# A nanobody against the ribonuclease P protein: the helix, the sheet and the lysine loop

A tyrosine, set among arginines on a helix, is the landmark of this site on the ribonuclease P protein component from Clostridia. Nearby lie hydrophobic strand residues and a loop leading into a pair of lysines. The binder is a nanobody (VHH), numbered sequentially along its chain rather than by an antibody scheme.

Target sequence: MKRCYSLKRNKEFRRVYRNGKTVGSHTLVLIYLSGRQPEKRIGFAVGKKIGSAVVRNRVKRRLREAVTPLLPEIAPGCRLIFIARLPILDASFQEIESTVRRLVQKAGLLG

Starting nanobody: EVQLVESGGGLVQAGGSLRLSCVASGITDDSFFQAWYRQPPGNERDWVATIDDDDTFYADSVKGRFTVSRDNAKNTLYLQMNSLEPEDTATYYCWDFLNEIWGQGTLVTVSS

Structure prediction before any mutation:
């Protein structure tokens, strides 16, 4: 059961699902929540319709790489979940990086 | 245009069960990340459960009693509600994260 790996079922993901807001794009949807804590938390959701486990892990890795340089500019205390849409498979890394920045900016979370 | 329509609500005695359905219609390529919310009378909408493919997440108040699931062939989201309590009385809404739309809601009333 894949749920046994749901160390991702932590209280932070549940809080985002409860209170978070969304902004979308052609390749990604962002769920975001501002918080009081200094730490920022980033999660990624890549559904099985995206592809095989290998493909999904590659998409997750590309998303992490796109978000990492942006981390210093992202507001403290926020919780972000990036959800991949099918067209992400056809996007270049630069397109993914640009989209991540745009979504975080739309959420008002770029400092 | 994507629409979500909930059904299956009604009046039930405490301890009873109901199964809610949410049917998505219209143009949607992949609708795999969905949730149930509920709005008790006179209160704000509150999260109940989320499904992300095979992964499910539940609010503490419903854990162990409610089960969220999907039938992808029918493009239908379900909420199986067991051991219902009067505090579960609410209008239940489905939400699609990828299409960013709400359903119109279905009323569940649990009497003691």
């Amino acid at each position: 059961m894949k749920r046994c790996y749901s160390l991702k079922r932590n209280k932070e993901f549940r809080r985002v699902y409860r209170n978070g807001k969304t902004v979308g794009s052609h390749t990604l949807v962002l769920i975001y929540l501002s918080g009081r804590q200094p730490e920022k938390r980033i999660g990624f959701a890549v559904g099985k319709k995206i592809g095989s486990a290998v493909v999904r892990n590659r998409v997750k890795r590309r998303l992490r790489e796109a978000v990492t340089p942006l981390l210093p500019e992202i507001a403290p205390g926020c919780r972000l979940i990036f959800i991949a849409r099918l067209p992400i498979l056809d996007a270049s890394f630069q397109e993914i990086e640009s989209t991540v920045r745009r979504l975080v900016q739309k959420a008002g979370l770029l400092g | 245009e994507v629409q979500l329509v909930e059904s299956g609500g009604g009046l039930v005695q405490a301890g009873g069960s109901l199964r809610l359905s949410c049917v998505a219609s219209g143009i949607t390529d992949d609708s795999f990340f969905q949730a149930w919310y509920r709005q008790p009378p006179g209160n704000e909408r509150d999260w109940v459960a989320t499904i992300d493919d095979d992964d499910t997440f539940y609010a503490d108040s419903v854990k162990g009693r409610f089960t969220v699931s999907r039938d992808n062939a029918k493009n239908t989201l379900y909420l199986q509600m067991n051991s219902l309590e009067p505090e579960d009385t609410a209008t239940y809404y489905c939400w699609d994260f990828l299409n960013e739309i709400w359903g119109q809601g279905t009323l569940v009333t649990v009497s003691s």

All structures and outcomes here are computed, not measured, and each gain or loss reflects how a structure prediction model rates that variant's interface. Each trial changes the running best, initially the starting nanobody, and is compared with it. Changes are always to the binder.

## Around the target's Tyr17 and strands

Trial 1, Phe33→Trp/Thr50→Lys, is predicted to diminish binding sharply. In the starting design, Phe33 of CDR1 sits against the target's Tyr17, Ala45 and Ile83, and Thr50 of CDR2 also touches Tyr17. The model cannot place the variant reliably. Tryptophan may crowd this spot, and lysine brings positive charge toward an already basic surface, but the two effects cannot be separated.

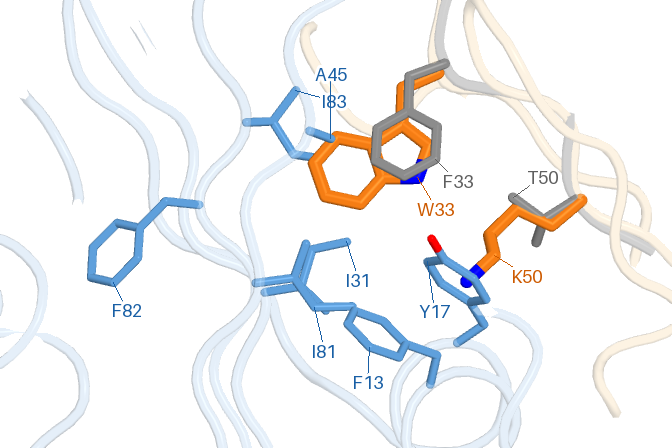
Phe33→Trp/Thr50→Lys laid onto the earlier pose near target Tyr17, Ala45 and Ile83, with old side chains gray, new ones orange and target residues blue. Each close-up shows one of several predicted models, with close polar atoms joined by dashes; some don't hold up in repeat predictions, and the text doesn't count them.

Trial 2 makes Asp52→His/Thr56→Ile in CDR2, a large predicted loss. Asp52 only grazes the target's Ala45 and Thr56 has no lasting contact, yet the variant has no dependable pose. The contacts do not explain this, though losing an acid near a basic target could contribute.

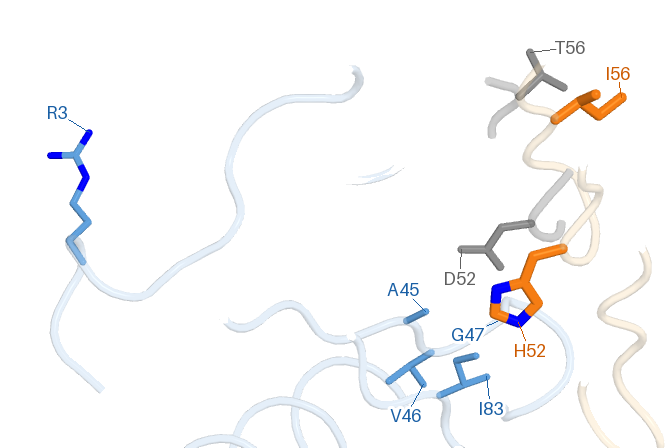
Asp52→His/Thr56→Ile with target Arg3, Ala45, Val46 and Gly47.

With Trp95→Leu in trial 3, the nanobody is less likely to bind, by the model. This CDR3 tryptophan merely brushes the target's Thr22, but without it the pose becomes uncertain. Its large ring may support the binder's own structure more than the interface.

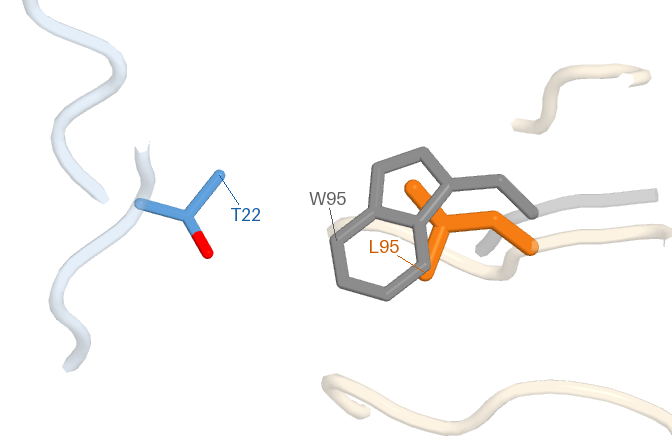
Trp95→Leu beside target Thr22.

## CDR1 and CDR3, from the lysine loop to the sheet

Trial 4 brings Asp30→Pro/Phe32→Asp to CDR1, and the modelled interface improves greatly. Previously, Asp30 rested against the target's Lys49 and Phe32 against Gly47. Now the backbone of Pro30 hydrogen-bonds to Lys49, while Asp32 lies against that lysine and bonds to its backbone.

A carboxylate suits backbone NH groups in a basic region, and proline may stiffen the loop, although neither change is tested alone. The gain comes even though framework residues Tyr37 and Trp47 lose their contacts with target Tyr17. This variant becomes the running best.

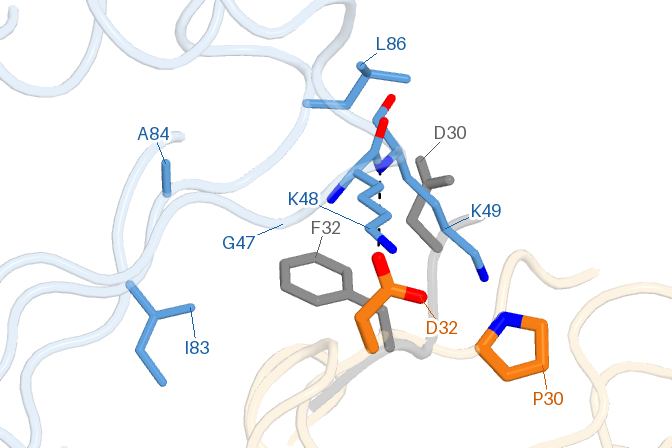
Asp30→Pro/Phe32→Asp with target Gly47, Lys48 and Lys49.

In trial 5, Pro30→Ile/Leu98→Tyr underperforms in silico by a wide margin. Ile30 keeps the backbone bond to the target's Lys49. In CDR3, Tyr98 gains contact and a backbone bond with target Arg85, but gives up Val29 and Ile83, the hydrophobic target residues that leucine covered. That exchange is a plausible cause, as is a looser CDR1 without proline.

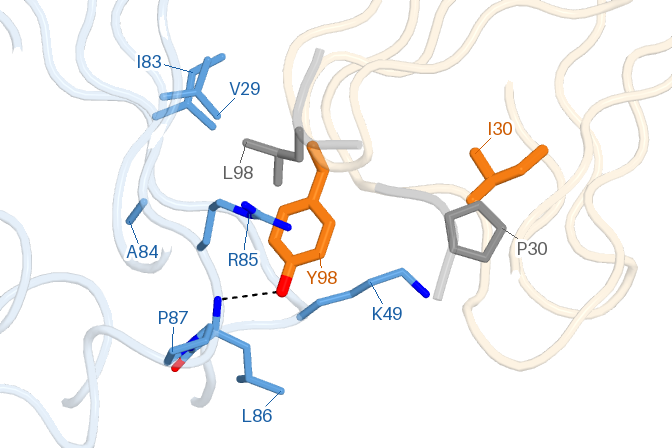
Pro30→Ile/Leu98→Tyr with target Val29, Lys49, Ile83 and Arg85.

Trial 6, Phe97→Ile/Glu100→Leu in CDR3, is predicted to boost binding. Phe97 reached the target's Tyr17, Ile31 and Ile83, whereas Ile97 keeps only Tyr17. Leu100, like the glutamate before it, just skims target Thr22 and Gly24. Meanwhile, binder Leu98 gains a backbone hydrogen bond to target Arg85, so the pair may let CDR3 settle better against the sheet. Both changes are carried forward.

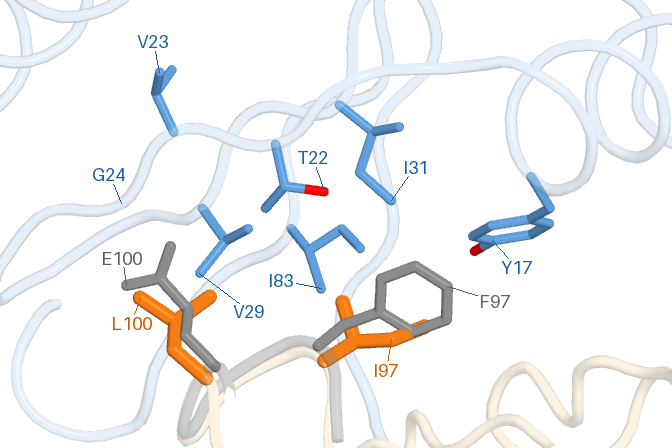
Phe97→Ile/Glu100→Leu with target Tyr17, Thr22, Gly24, Ile31 and Ile83.

Asp29→Asn/Asp32→Glu, in trial 7, leaves predicted binding about level. Position 29 remains at the fringe of the target's Lys49. Glu32 preserves the hydrogen bonds that Asp32 makes to the backbone of target Lys48 and Lys49, and also touches Gly47. Either acid appears able to serve this loop, and the running best stays.

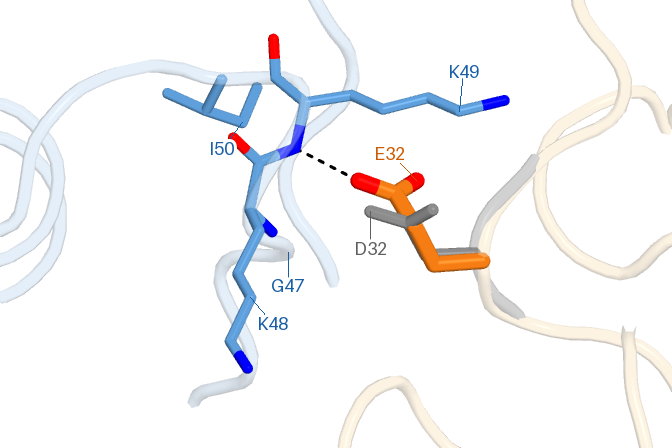
Asp32→Glu with target Gly47, Lys48 and Lys49.

Trial 8 combines Phe33→Trp/Asp55→Val, and the modelled interface deteriorates severely. In the running best, Phe33 nestles against the target's Ala45, Gly47 and Ile83, and Asp55 of CDR2 forms a salt bridge with Arg9. No reliable pose emerges for the variant. Valine cannot make that bridge, and tryptophan again looks too large, though it never appears without a second change.

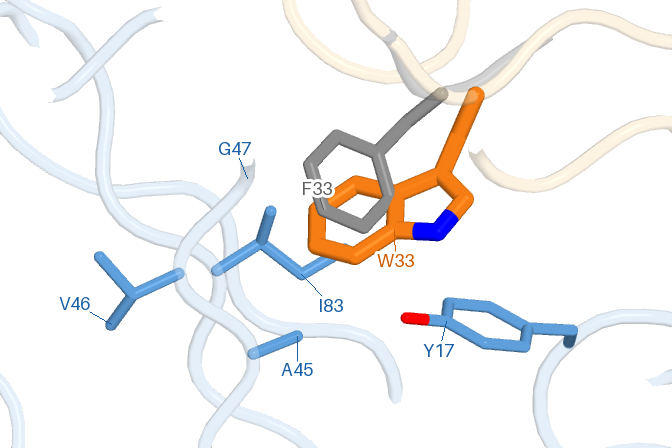
Phe33→Trp with target Ala45, Gly47 and Ile83.

Trial 9 is Leu98→Pro alone, and it brings a large predicted loss. Proline keeps the contact and backbone bond with the target's Arg85, and binder Asn99 adds a hydrogen bond there, but contact with target Val29 and Ile83 disappears. As with Tyr98, holding the arginine does not seem to compensate for leaving the hydrophobic patch.

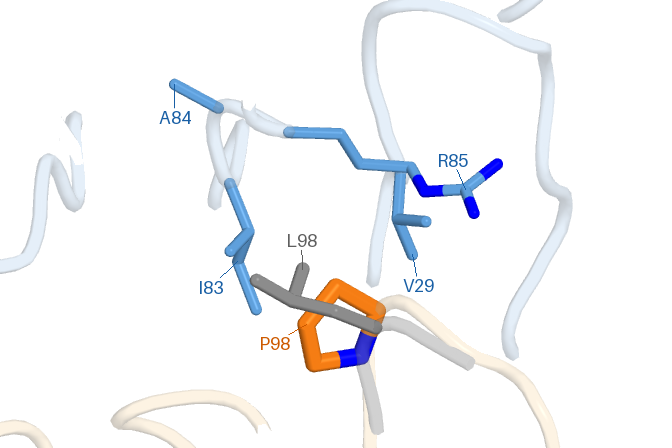
Leu98→Pro with target Val29, Ile83 and Arg85.

## The rim at Arg85 and Pro87, and the loops beside it

With Asp29→Tyr in trial 10, the nanobody is more likely to bind, by the model. The aspartate hardly reached the target's Lys49, while the tyrosine lies against Arg85 and Pro87, both good partners for a flat aromatic ring.

The rest of CDR1 adjusts. Pro30 now rests on target Lys49 and Leu86, and Ser31 takes over its backbone bond to Lys49. As this is a single change, the credit belongs to Tyr29, which joins the running best.

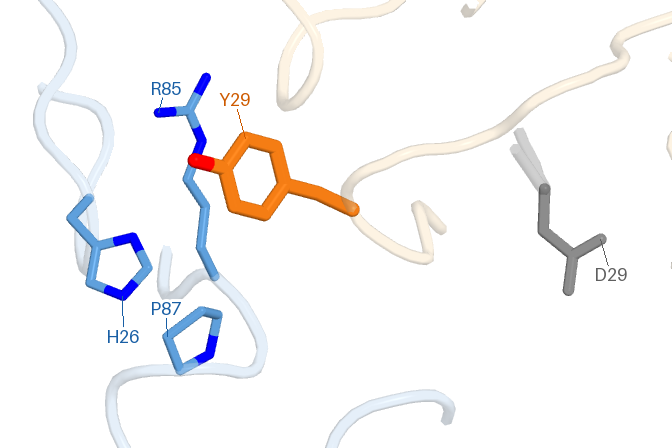
Asp29→Tyr, with the old binder laid onto the new pose, near target His26, Arg85 and Pro87.

Trial 11, Thr28→Leu/Asp32→Phe, is predicted to diminish binding. Position 28 makes no persistent contact in either form. Phe32 finds the target's Val46, Gly47, Ile50 and Ile83, but cannot reproduce the aspartate's bonds to the backbone of Lys48 and Lys49. Contacts also shift around target Tyr17, and binder Asp46 regains a salt bridge with Arg18. The result suggests that hydrogen bonding at position 32 is worth more than added hydrophobic contact.

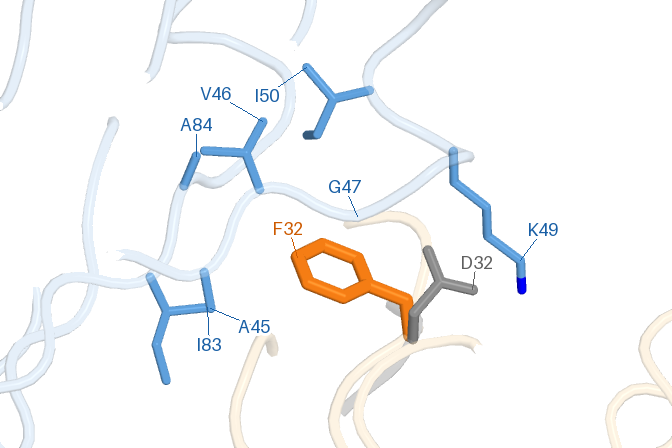
Asp32→Phe with target Val46, Gly47, Lys49, Ile50 and Ile83.

Trial 12 restores two starting residues, Tyr29→Asp/Asp32→Phe, and the variant is far less likely to bind, by the model. It removes both the ring against the target's Arg85 and Pro87 and the acid that holds the lysine loop, and the pose becomes uncertain. Pro30 is still present, so proline by itself appears insufficient to anchor CDR1.

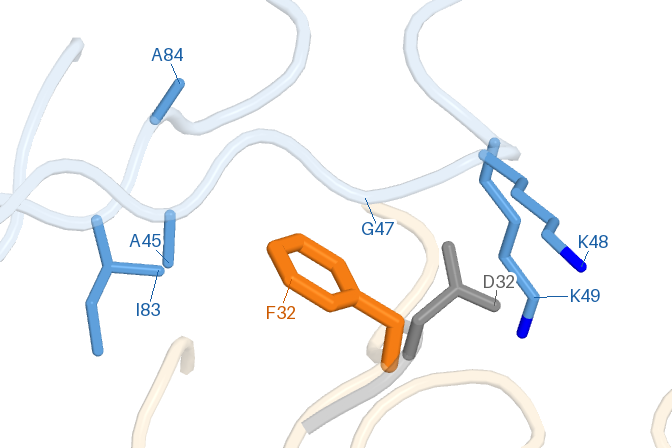
Asp32→Phe with target Gly47, Lys48, Lys49 and Ile83.

In trial 13, Ile97→Thr/Leu100→Gly makes the modelled interface deteriorate markedly. Ile97 touches the target's Tyr17, and Leu100 by now rests against Thr22. The model finds no trustworthy placement for the variant. Both changes remove hydrophobic surface and glycine adds flexibility, so either could unsettle CDR3.

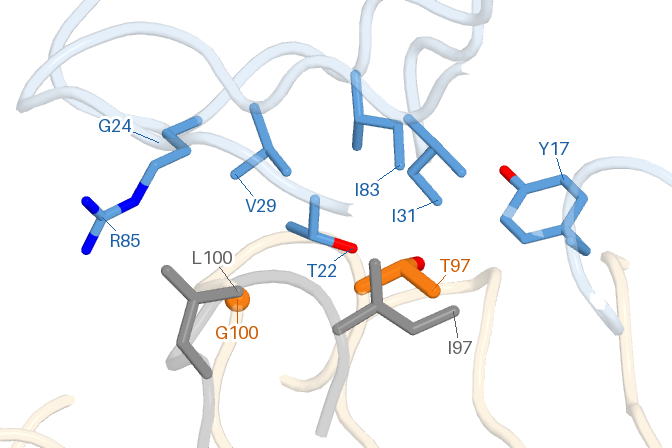
Ile97→Thr/Leu100→Gly with target Tyr17, Thr22 and Gly24.

Tyr29→Thr/Phe33→Tyr, trial 14, underperforms in silico. Tyr33 keeps the phenylalanine's contacts and adds a hydrogen bond to the backbone of target Gly47. Thr29, however, leaves the target's Arg85 and Pro87 and only grazes Lys49, while binder Pro30 slips off Leu86. This largely undoes the arrangement from trial 10, making the missing ring at position 29 the likelier cause.

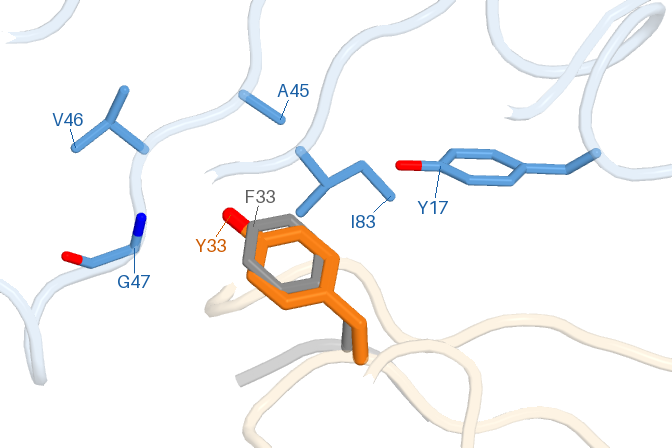
Phe33→Tyr with target Ala45, Gly47 and Ile83.

## The helix face, the sheet and the lysine loop

Trial 15 makes the single change Thr50→Val, with a large predicted loss. Valine is about the same size and still touches the target's Tyr17. Elsewhere in CDR2, however, Asp55 loses its salt bridge to target Arg9 and Phe57 loses contact with Phe13. The threonine hydroxyl may help hold CDR2 in shape, although it makes no evident hydrogen bond to the target.

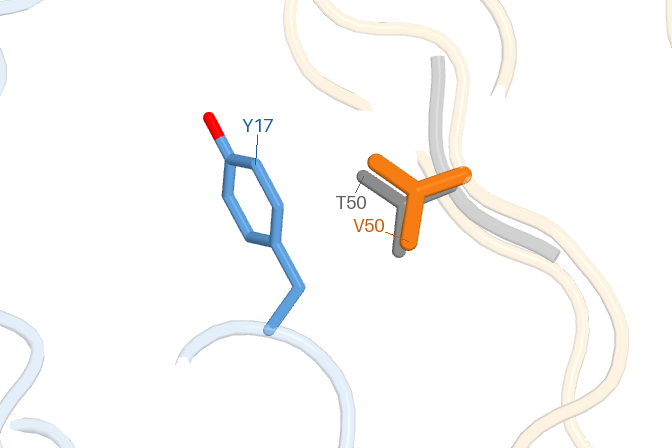
Thr50→Val beside target Tyr17.

Trial 16, Ile97→Met/Leu98→Tyr, is predicted to diminish binding substantially. Met97 still meets the target's Tyr17. Tyr98 lies along Arg85, keeps the backbone bond there and adds a bond to the backbone of Leu86, but it abandons target Val29 and Ile83. Binder Tyr29 also loses Arg85, perhaps displaced by the new ring. Methionine may share the blame, yet every replacement tried for Leu98 loses the same hydrophobic patch.

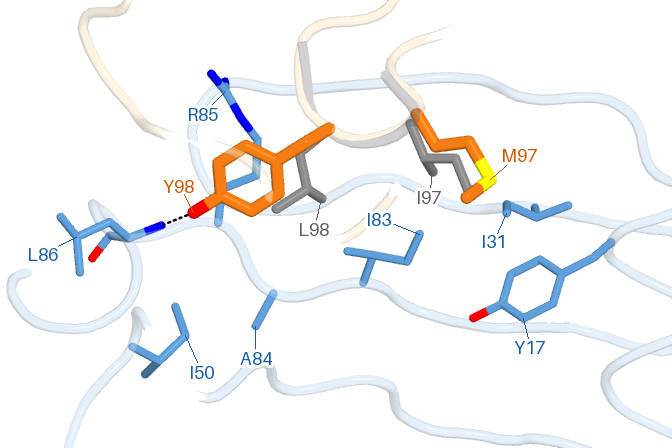
Ile97→Met/Leu98→Tyr with target Tyr17, Ile83, Arg85 and Leu86.

With Pro30→Glu/Asp32→Ser in trial 17, the nanobody is much less likely to bind, by the model. Gone are the proline that sat against the target's Lys49 and Leu86 and the aspartate that bonded to the lysine loop's backbone, and the model cannot settle on a pose. Net charge is unchanged, which suggests that the position of the acid, or the shape of the loop, matters more than total charge.

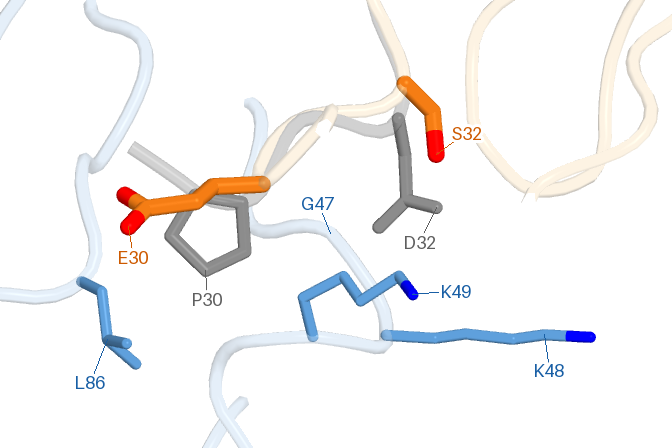
Pro30→Glu/Asp32→Ser with target Gly47, Lys48, Lys49 and Leu86.

Trial 18, Tyr58→Phe in CDR2, performs about the same in silico. This residue bonds to the target's Arg14 through its own backbone, which phenylalanine does equally well. The hydroxyl appears dispensable, but the change is not carried forward.

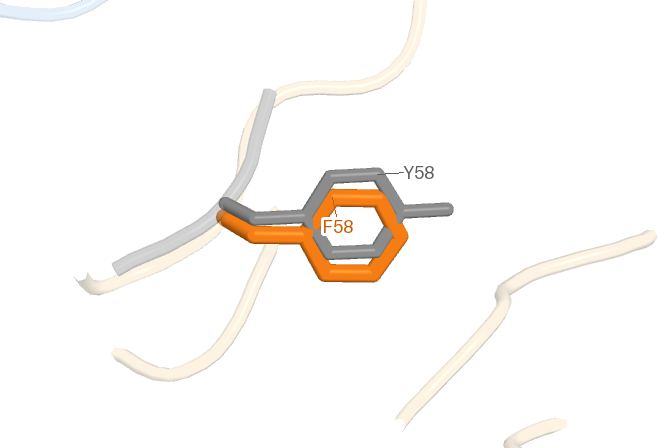
Tyr58→Phe, with no target residue close enough to be drawn.

In trial 19, Ser31→Asn yields neither a predicted gain nor a loss. Asn31 gives up the backbone bond to the target's Lys49. Binder Asp32 forms a salt bridge with that lysine while losing its hold on Gly47 and Lys48, and Pro30 leaves Leu86. These shifts may roughly cancel, and the running best keeps its serine.

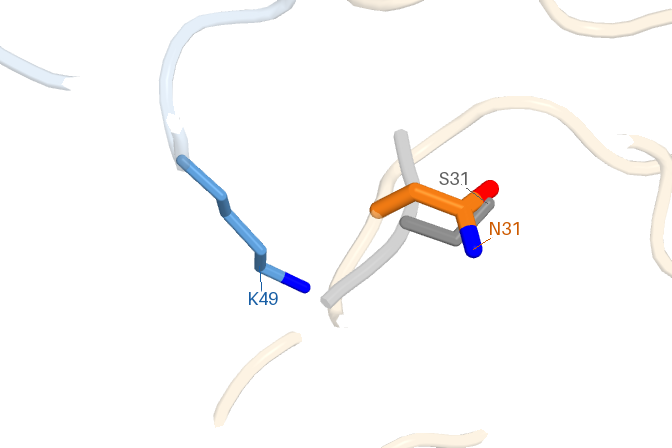
Ser31→Asn beside target Lys49.

## What the target wants from a binder

The overall best is the design from trial 10, carrying Asp29→Tyr/Asp30→Pro/Phe32→Asp/Phe97→Ile/Glu100→Leu. It greatly outperforms the starting nanobody in silico, and the model is confident of its interface.

Final nanobody: EVQLVESGGGLVQAGGSLRLSCVASGITYPSDFQAWYRQPPGNERDWVATIDDDDTFYADSVKGRFTVSRDNAKNTLYLQMNSLEPEDTATYYCWDILNLIWGQGTLVTVSS

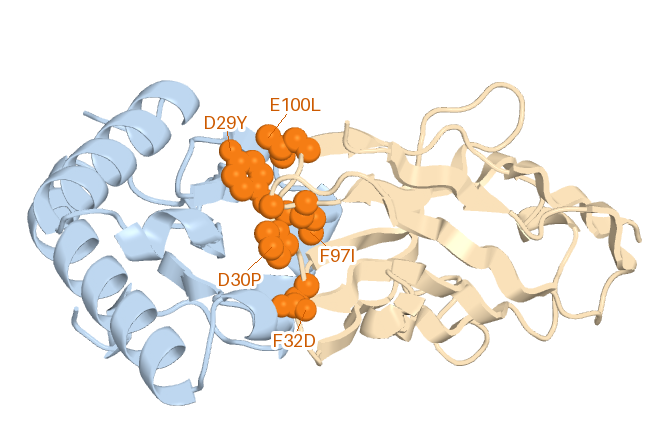
The whole final complex, with the target pale blue, the binder pale orange and side chains that differ from the start as orange spheres.

In CDR1, the predictions favor an aromatic ring at position 29 against the target's Arg85 and Pro87, proline at 30 beside Lys49 and Leu86, and an acid at 32 that bonds to the backbone of Lys48 and Lys49. Phenylalanine at 33 covers target Ala45, Gly47 and Ile83. Tyrosine also fits there in the model, whereas both tryptophan variants lose a reliable pose.

In CDR2 and the nearby framework, they favor keeping the acids that meet this basic surface: Asp52 and Asp55 at target Arg9, Asp54 at Lys48 and Asp60 at Arg14. Binder Trp47 and Phe57 lie along the target's helix, and position 50, next to Tyr17, does best as threonine.

In CDR3, they favor leucine at 98 on the target's Val29 and Ile83, with Trp95 retained. Isoleucine at 97 and leucine at 100 are favored as a pair, facing target Tyr17 and Thr22.

Positions 31 and 58 tolerate the conservative changes tried. The predictions argue against replacing the acid at 32 with a hydrophobic ring, shrinking the side chain at 29, removing the hydroxyl at 50, or trading the hydrophobic contact of Leu98 for extra polar bonds.